# Binding the strand edge of a YacL family protein

Target, a YacL family protein from Bacterioplanoides (possibly one domain of it): MEYQFYQGARGPVAELSMEQAAIGRWLSDEIGADTDRVNGLLHNIAEIRDGIFLELDVDGKEFRLTLNKDEVEIKANSLVNNLDADSAEQMDAEGLSFYDSEEVAGCGLDDFEALLIAWLEYCS

Starting minibinder, 68 residues: NSLDIRVRLDEDGKLKELDIAYEAGTPAQRARWLPILERILERYRAQGDTLSPEDLATLERVRDELRQ

A model of the two together, with the target as the first chain:
């Protein structure tokens, strides 16, 4: 996972690769410099690694975060709440993927944790 | 012999939904799991009762079973 941090007009920005743009948008726009929120998520990750939680879903303004022991997914709420949610589910079942990297992104749990730690340090 | 907890948080990081699948564990597993359940209950109480009564009752029931 490659990323860069910089200060934008509206606060700190996380820029990730094109394939992980949704993660960068979520981190920049929904988390921002809220270090308490980042520390909360790092605690939740530790709970997953310790076997306390099998899966964690986190609501968001624009995105929904899902994570488990192996992976993290960030998906736009428009995809979750779309009237064509059944169609998207059918396409996944058939092995087709039409996900825009600005609407869906994923990474391993280890990469996500490292990203959050780096973000915490940048914003602190 | 498993304890599987699925959690949904709201936008503020508060517990919104909780699903527990508990299959009886060994005494060593139960001793490890019990403090986990107690921390979850402490967290729920601190955030002002956002879980449904059914989710709370299930959480308390599993905690009590782990104490046995």

The site centred on the acidic stretch from target I52 to K61. Binder strand 1 paired with it through backbone hydrogen bonds from I5, V7 and L9, while binder helix 1 rested on target I52 and F53. Below, residues belong to the binder unless assigned to the target.

Nothing was measured: the structures were predicted, and the effect of each sequence change was inferred from the computed interface. Each design was made from, and compared with, the best so far, called the parent sequence.

## Charges around the paired strands

R8->E + D10->N + R39->A had a large negative predicted effect, and no reliable complex emerged. On strand 1, R8 had formed a salt bridge with target D59 and lain against target D57, so glutamate there may have been repelled. Neighbouring D10 and helix residue R39 had only grazed the target, but their share could not be separated.

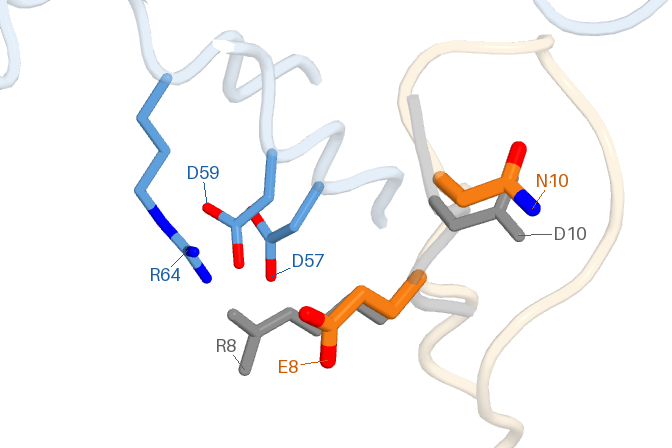
R8->E and D10->N near target D57, D59 and R64, with old side chains gray, new ones orange and target residues blue. Dashes in these pictures mark polar contacts in a single prediction; a bond that most other predictions lack is treated as absent in the text.

With D10->E + R32->Q + R43->A, predicted affinity was far lower, again without a dependable pose. Alanine could not replace the salt bridge from helix residue R43 to target E47. That was one plausible cause, since D10 had made little contact and R32 none that persisted.

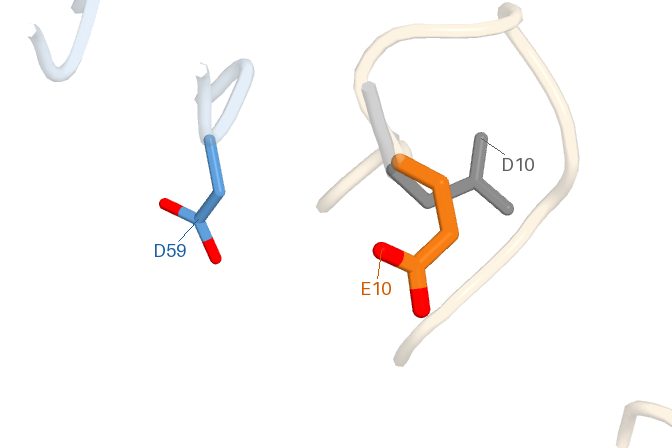
D10->E beside target D59.

For R6->L + E11->L + K16->E, the predicted effect was strongly negative, and the binder could not be placed reliably. R6 on strand 1 and K16 on strand 2 had formed salt bridges with target E55 and D59, and loop residue E11 had touched target D59 and G60. Removing two positive charges probably suited this acidic surface poorly.

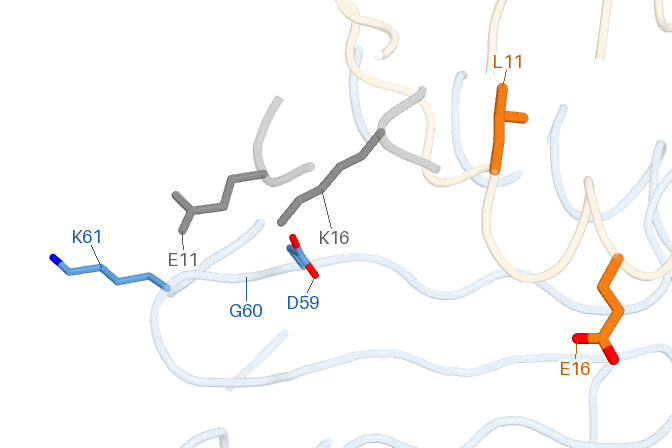
E11->L and K16->E, laid onto the earlier pose, near target D59, G60 and K61.

## The hairpin and the hydrophobic patch

I5->L + R32->K gave lower predicted affinity. Position 5 kept its backbone hydrogen bond to target L54 and added one to target E55, while position 32 stayed out of contact. E11 shifted from target D59 to the backbone of target K61. These contacts did not explain the decline, though leucine generally favors strands less than isoleucine does.

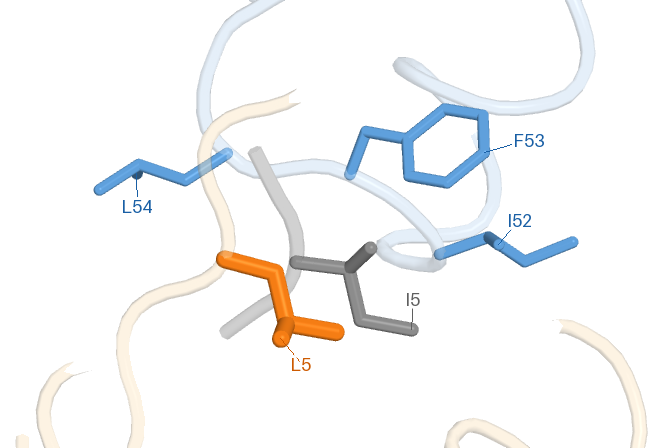
I5->L beside target I52, F53 and L54.

The predicted effect of E11->W + K16->R + I36->F was sharply negative, leaving no trustworthy pose. Arginine kept the charge at 16, but bulky rings replaced E11, beside target D59 and G60, and helix residue I36, against target I52. Crowding at either place was possible.

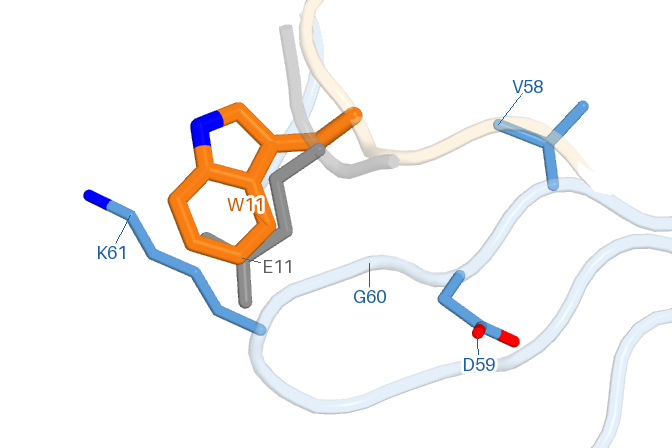
E11->W near target V58, D59, G60 and K61.

K16->L + G25->D + L37->I raised predicted affinity and became the parent sequence. Leucine gave up the salt bridge to target D59 and only brushed it, so that bridge appeared dispensable. Loop position 25 and helix position 37 made no lasting contact before or after. I40 gained packing on target I52, and E11 moved from target D59 to the backbone of target K61, as it had in the I5->L design. No single replacement could be credited.

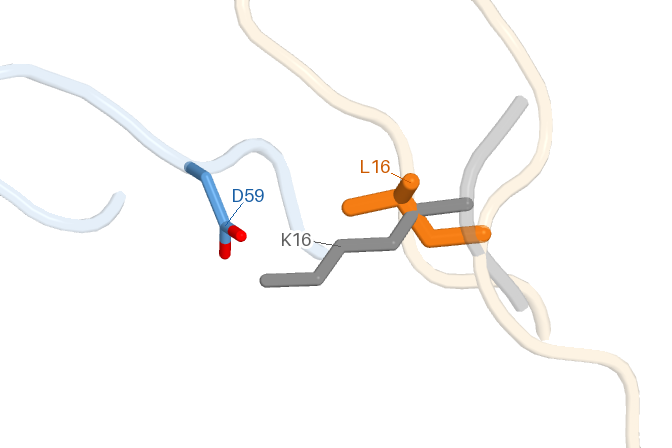
K16->L beside target D59.

V7->A + D64->A had a positive predicted effect and was carried forward. Alanine on strand 1 lost valine's packing on target L56 but kept contact with target F53 and the backbone bonds to target E55 and D57. L15 now reached target F53 too, perhaps because the smaller side chain left room. Position 64, on helix 2, had no stable contact in either form.

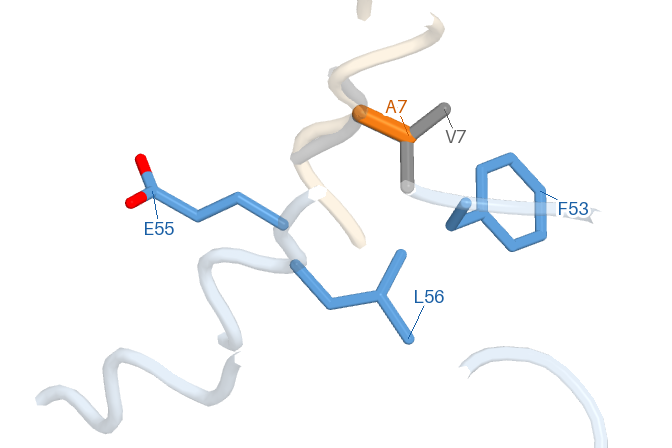
V7->A near target F53, E55 and L56.

Predicted affinity fell steeply with D10->I + E11->D + L15->V, and no convincing complex formed. In this parent sequence, E11 had made a salt bridge with target R37 and touched target K61, L15 had lain on target F53, and D10 had been marginal. Shorter side chains at 11 and 15 may have failed to reach their partners.

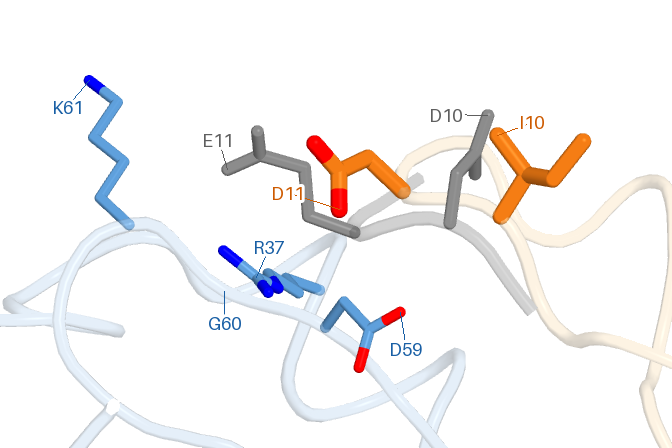
E11->D and D10->I near target R37, D59, G60 and K61.

For I5->V + L9->M, the predicted effect was neutral, and the parent sequence stayed. Both strand positions kept their backbone bonds, and valine still lay on target F53. Methionine touched target F53 as well as target L56, and R43 also reached target F53, but the extra packing brought no evident benefit.

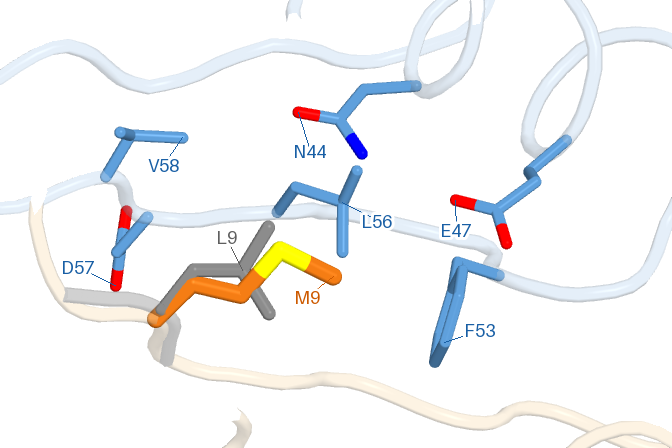
L9->M among target N44, E47, F53, L56, D57 and V58.

## The helices and the outward face of strand 1

Q29->A + R45->G + D55->A yielded higher predicted affinity and became the parent sequence. None of these helix positions held a target contact before or after. Elsewhere, R43 gained a hydrogen bond and packing with target H43, and Y44 a hydrogen bond to target N44, while L9 left target L56 and L15 left target F53. Helix 1 may have settled differently against the target.

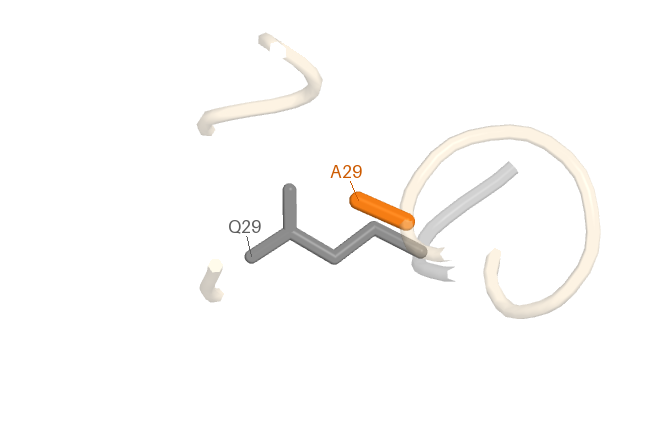
Q29->A, with no target residue close enough to be drawn.

R8->Y + I40->M had a strongly negative predicted effect. Tyrosine still lay on target D57 but lost arginine's salt bridge and packing with target D59. Methionine preserved the helix's contacts with target I52 and F53, although R39 lost its salt bridge to target D50. The missing charge pairs seemed the likeliest cause, and a new backbone bond from E11 to target D59 did not compensate.

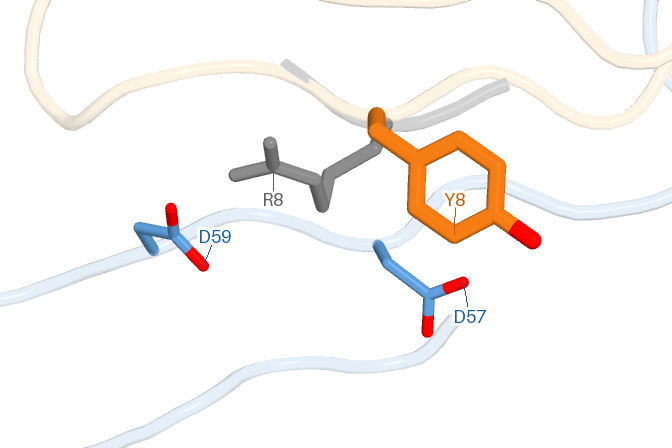
R8->Y beside target D57 and D59.

Predicted affinity was much lower for E11->W + L18->M + Y44->K. Tryptophan spread over target E30, I31, R37 and G60, and position 18 on strand 2 still just grazed target F53. Lysine, however, kept none of Y44's hydrogen bonds to target N44 and E47 or its packing on target E47 and F53. I36 also left target I52, and R39 left target D50. The loop's gains apparently could not offset a loosened helix.

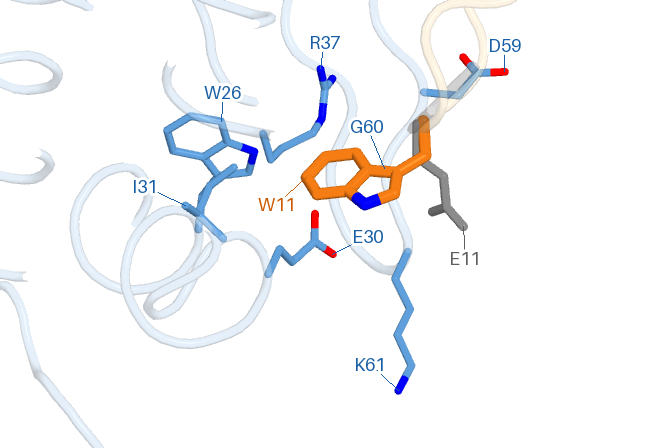
E11->W among target W26, E30, I31, R37, D59, G60 and K61.

With D4->I + R6->H + R8->H, the predicted effect was negative. Position 4 still lay on target L54. H6 packed on target L54 and E55, and H8 hydrogen-bonded to target D59, but both arginine salt bridges were gone. Histidine is mostly uncharged at neutral pH, which probably made it a weaker partner for these carboxylates.

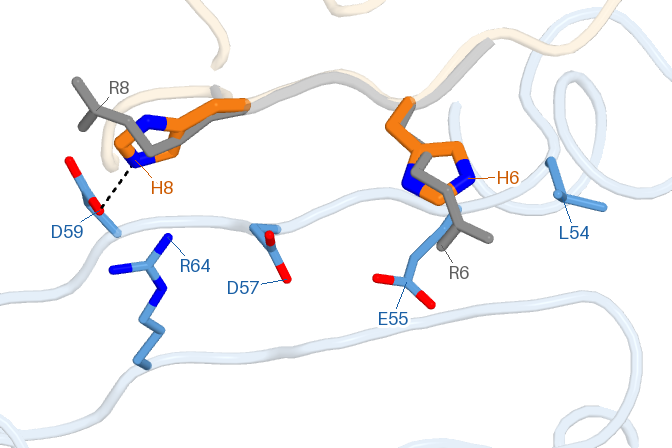
R8->H and R6->H near target L54, E55, D57, D59 and R64.

## The side chains around target F53

L18->I + W33->Y gave higher predicted affinity and was carried forward. Position 18 remained at the fringe of target F53, and helix position 33 had no persistent contact either way. The contacts offered no explanation, though better packing within the binder was conceivable.

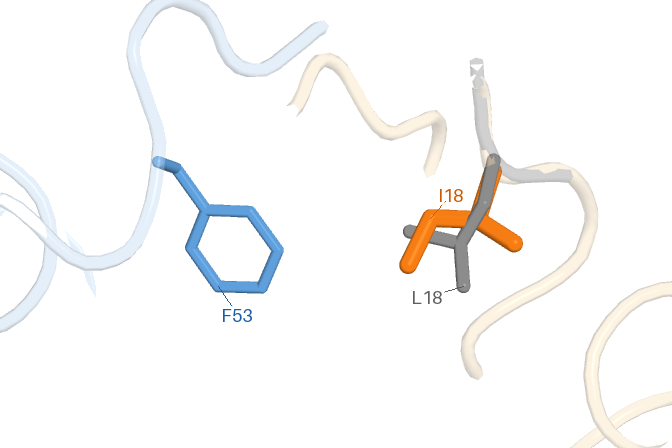
L18->I near target F53.

The predicted effect of L9->K + D10->S was negative. Lysine kept the backbone bonds to target D57 and D59, touched target L56 and hydrogen-bonded to target N44, while Y44 lost its own bond to that residue. Position 10 stayed peripheral. Lysine may have displaced a useful contact while bringing charge into a largely hydrophobic spot.

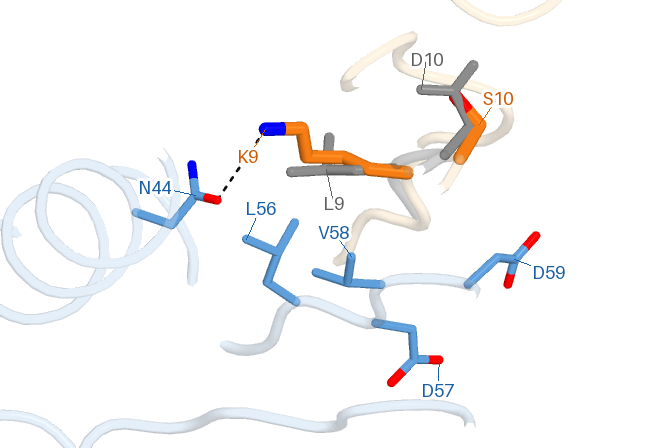
L9->K and D10->S near target N44, L56, D57, V58 and D59.

I5->A + A7->E + L15->K lowered predicted affinity drastically, with no credible pose. I5 and A7 had both lain on target F53 while pairing with the target backbone, whereas L15 no longer made steady contact. Trimming one side chain and placing charges near that aromatic ring probably undermined the pairing.

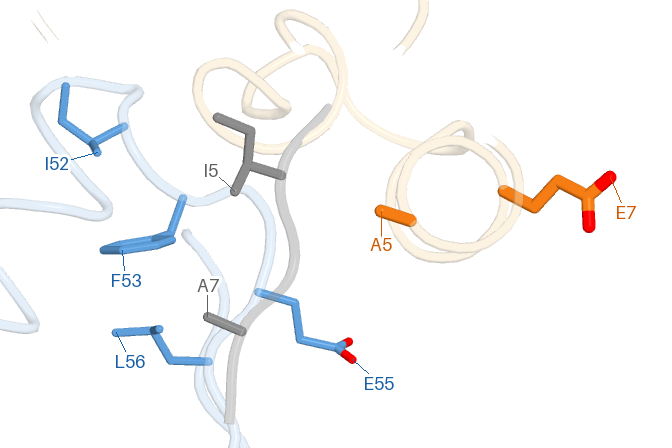
A7->E and I5->A, laid onto the earlier pose, near target I52, F53, E55 and L56.

I5->T + L16->M left predicted affinity essentially unchanged and was not kept. Threonine, branched near the backbone like isoleucine and valine, preserved the packing on target F53 and the backbone bond to target L54. Position 16 lost its faint contact with target D59, and E11 its bond to target K61, at little apparent cost.

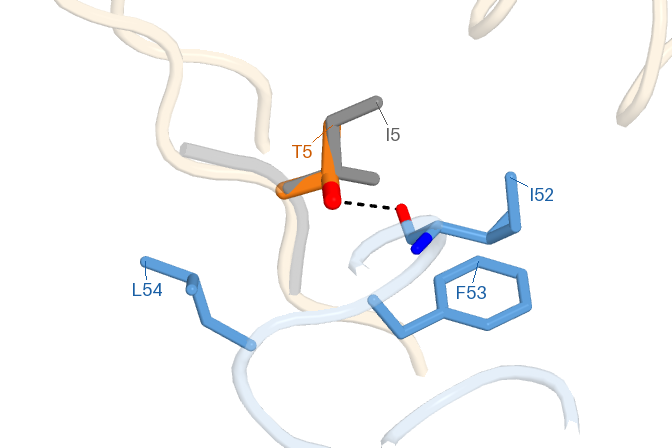
I5->T beside target I52, F53 and L54.

## What the target wants

The best design overall carried V7->A + K16->L + L18->I + G25->D + Q29->A + W33->Y + L37->I + R45->G + D55->A + D64->A. Its interface was confidently modelled, and its predicted affinity was far higher than at the start.

Final sequence: NSLDIRARLDEDGKLLEIDIAYEADTPAARARYLPIIERILERYGAQGDTLSPEALATLERVRAELRQ

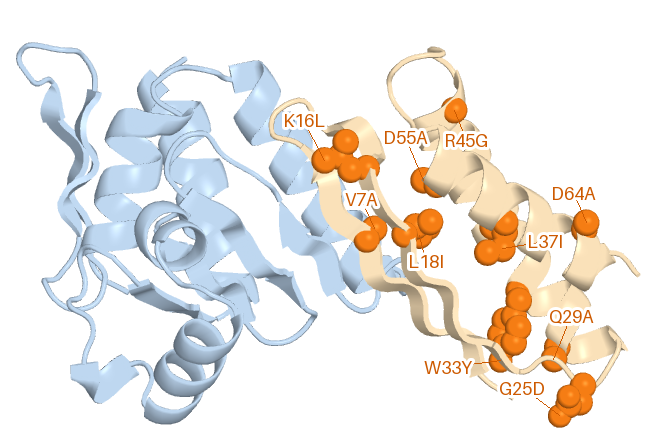
The final complex, with the target pale blue, the binder pale orange and side chains that differ from the start as orange spheres.

The predictions favored a strand paired with target L54 to D59 through binder positions 5, 7 and 9. They preferred a β-branched residue at 5, accommodated a small alanine at 7, and accepted leucine or methionine at 9. Arginine was favored at 6 and 8, facing target E55, D57 and D59. On helix 1, the best design set I36 and I40 against the hydrophobic target I52/F53 patch, R39 against target D50, R43 against target H43, and Y44 against target N44, E47 and F53.

The predictions argued against removing the strand arginines or Y44, putting charges at 7 or 9, and replacing E11, although each of these was tried only alongside other replacements. The favored designs preserved the strand pairing and helix anchors, with most of their replacements lying outside direct contact with the target.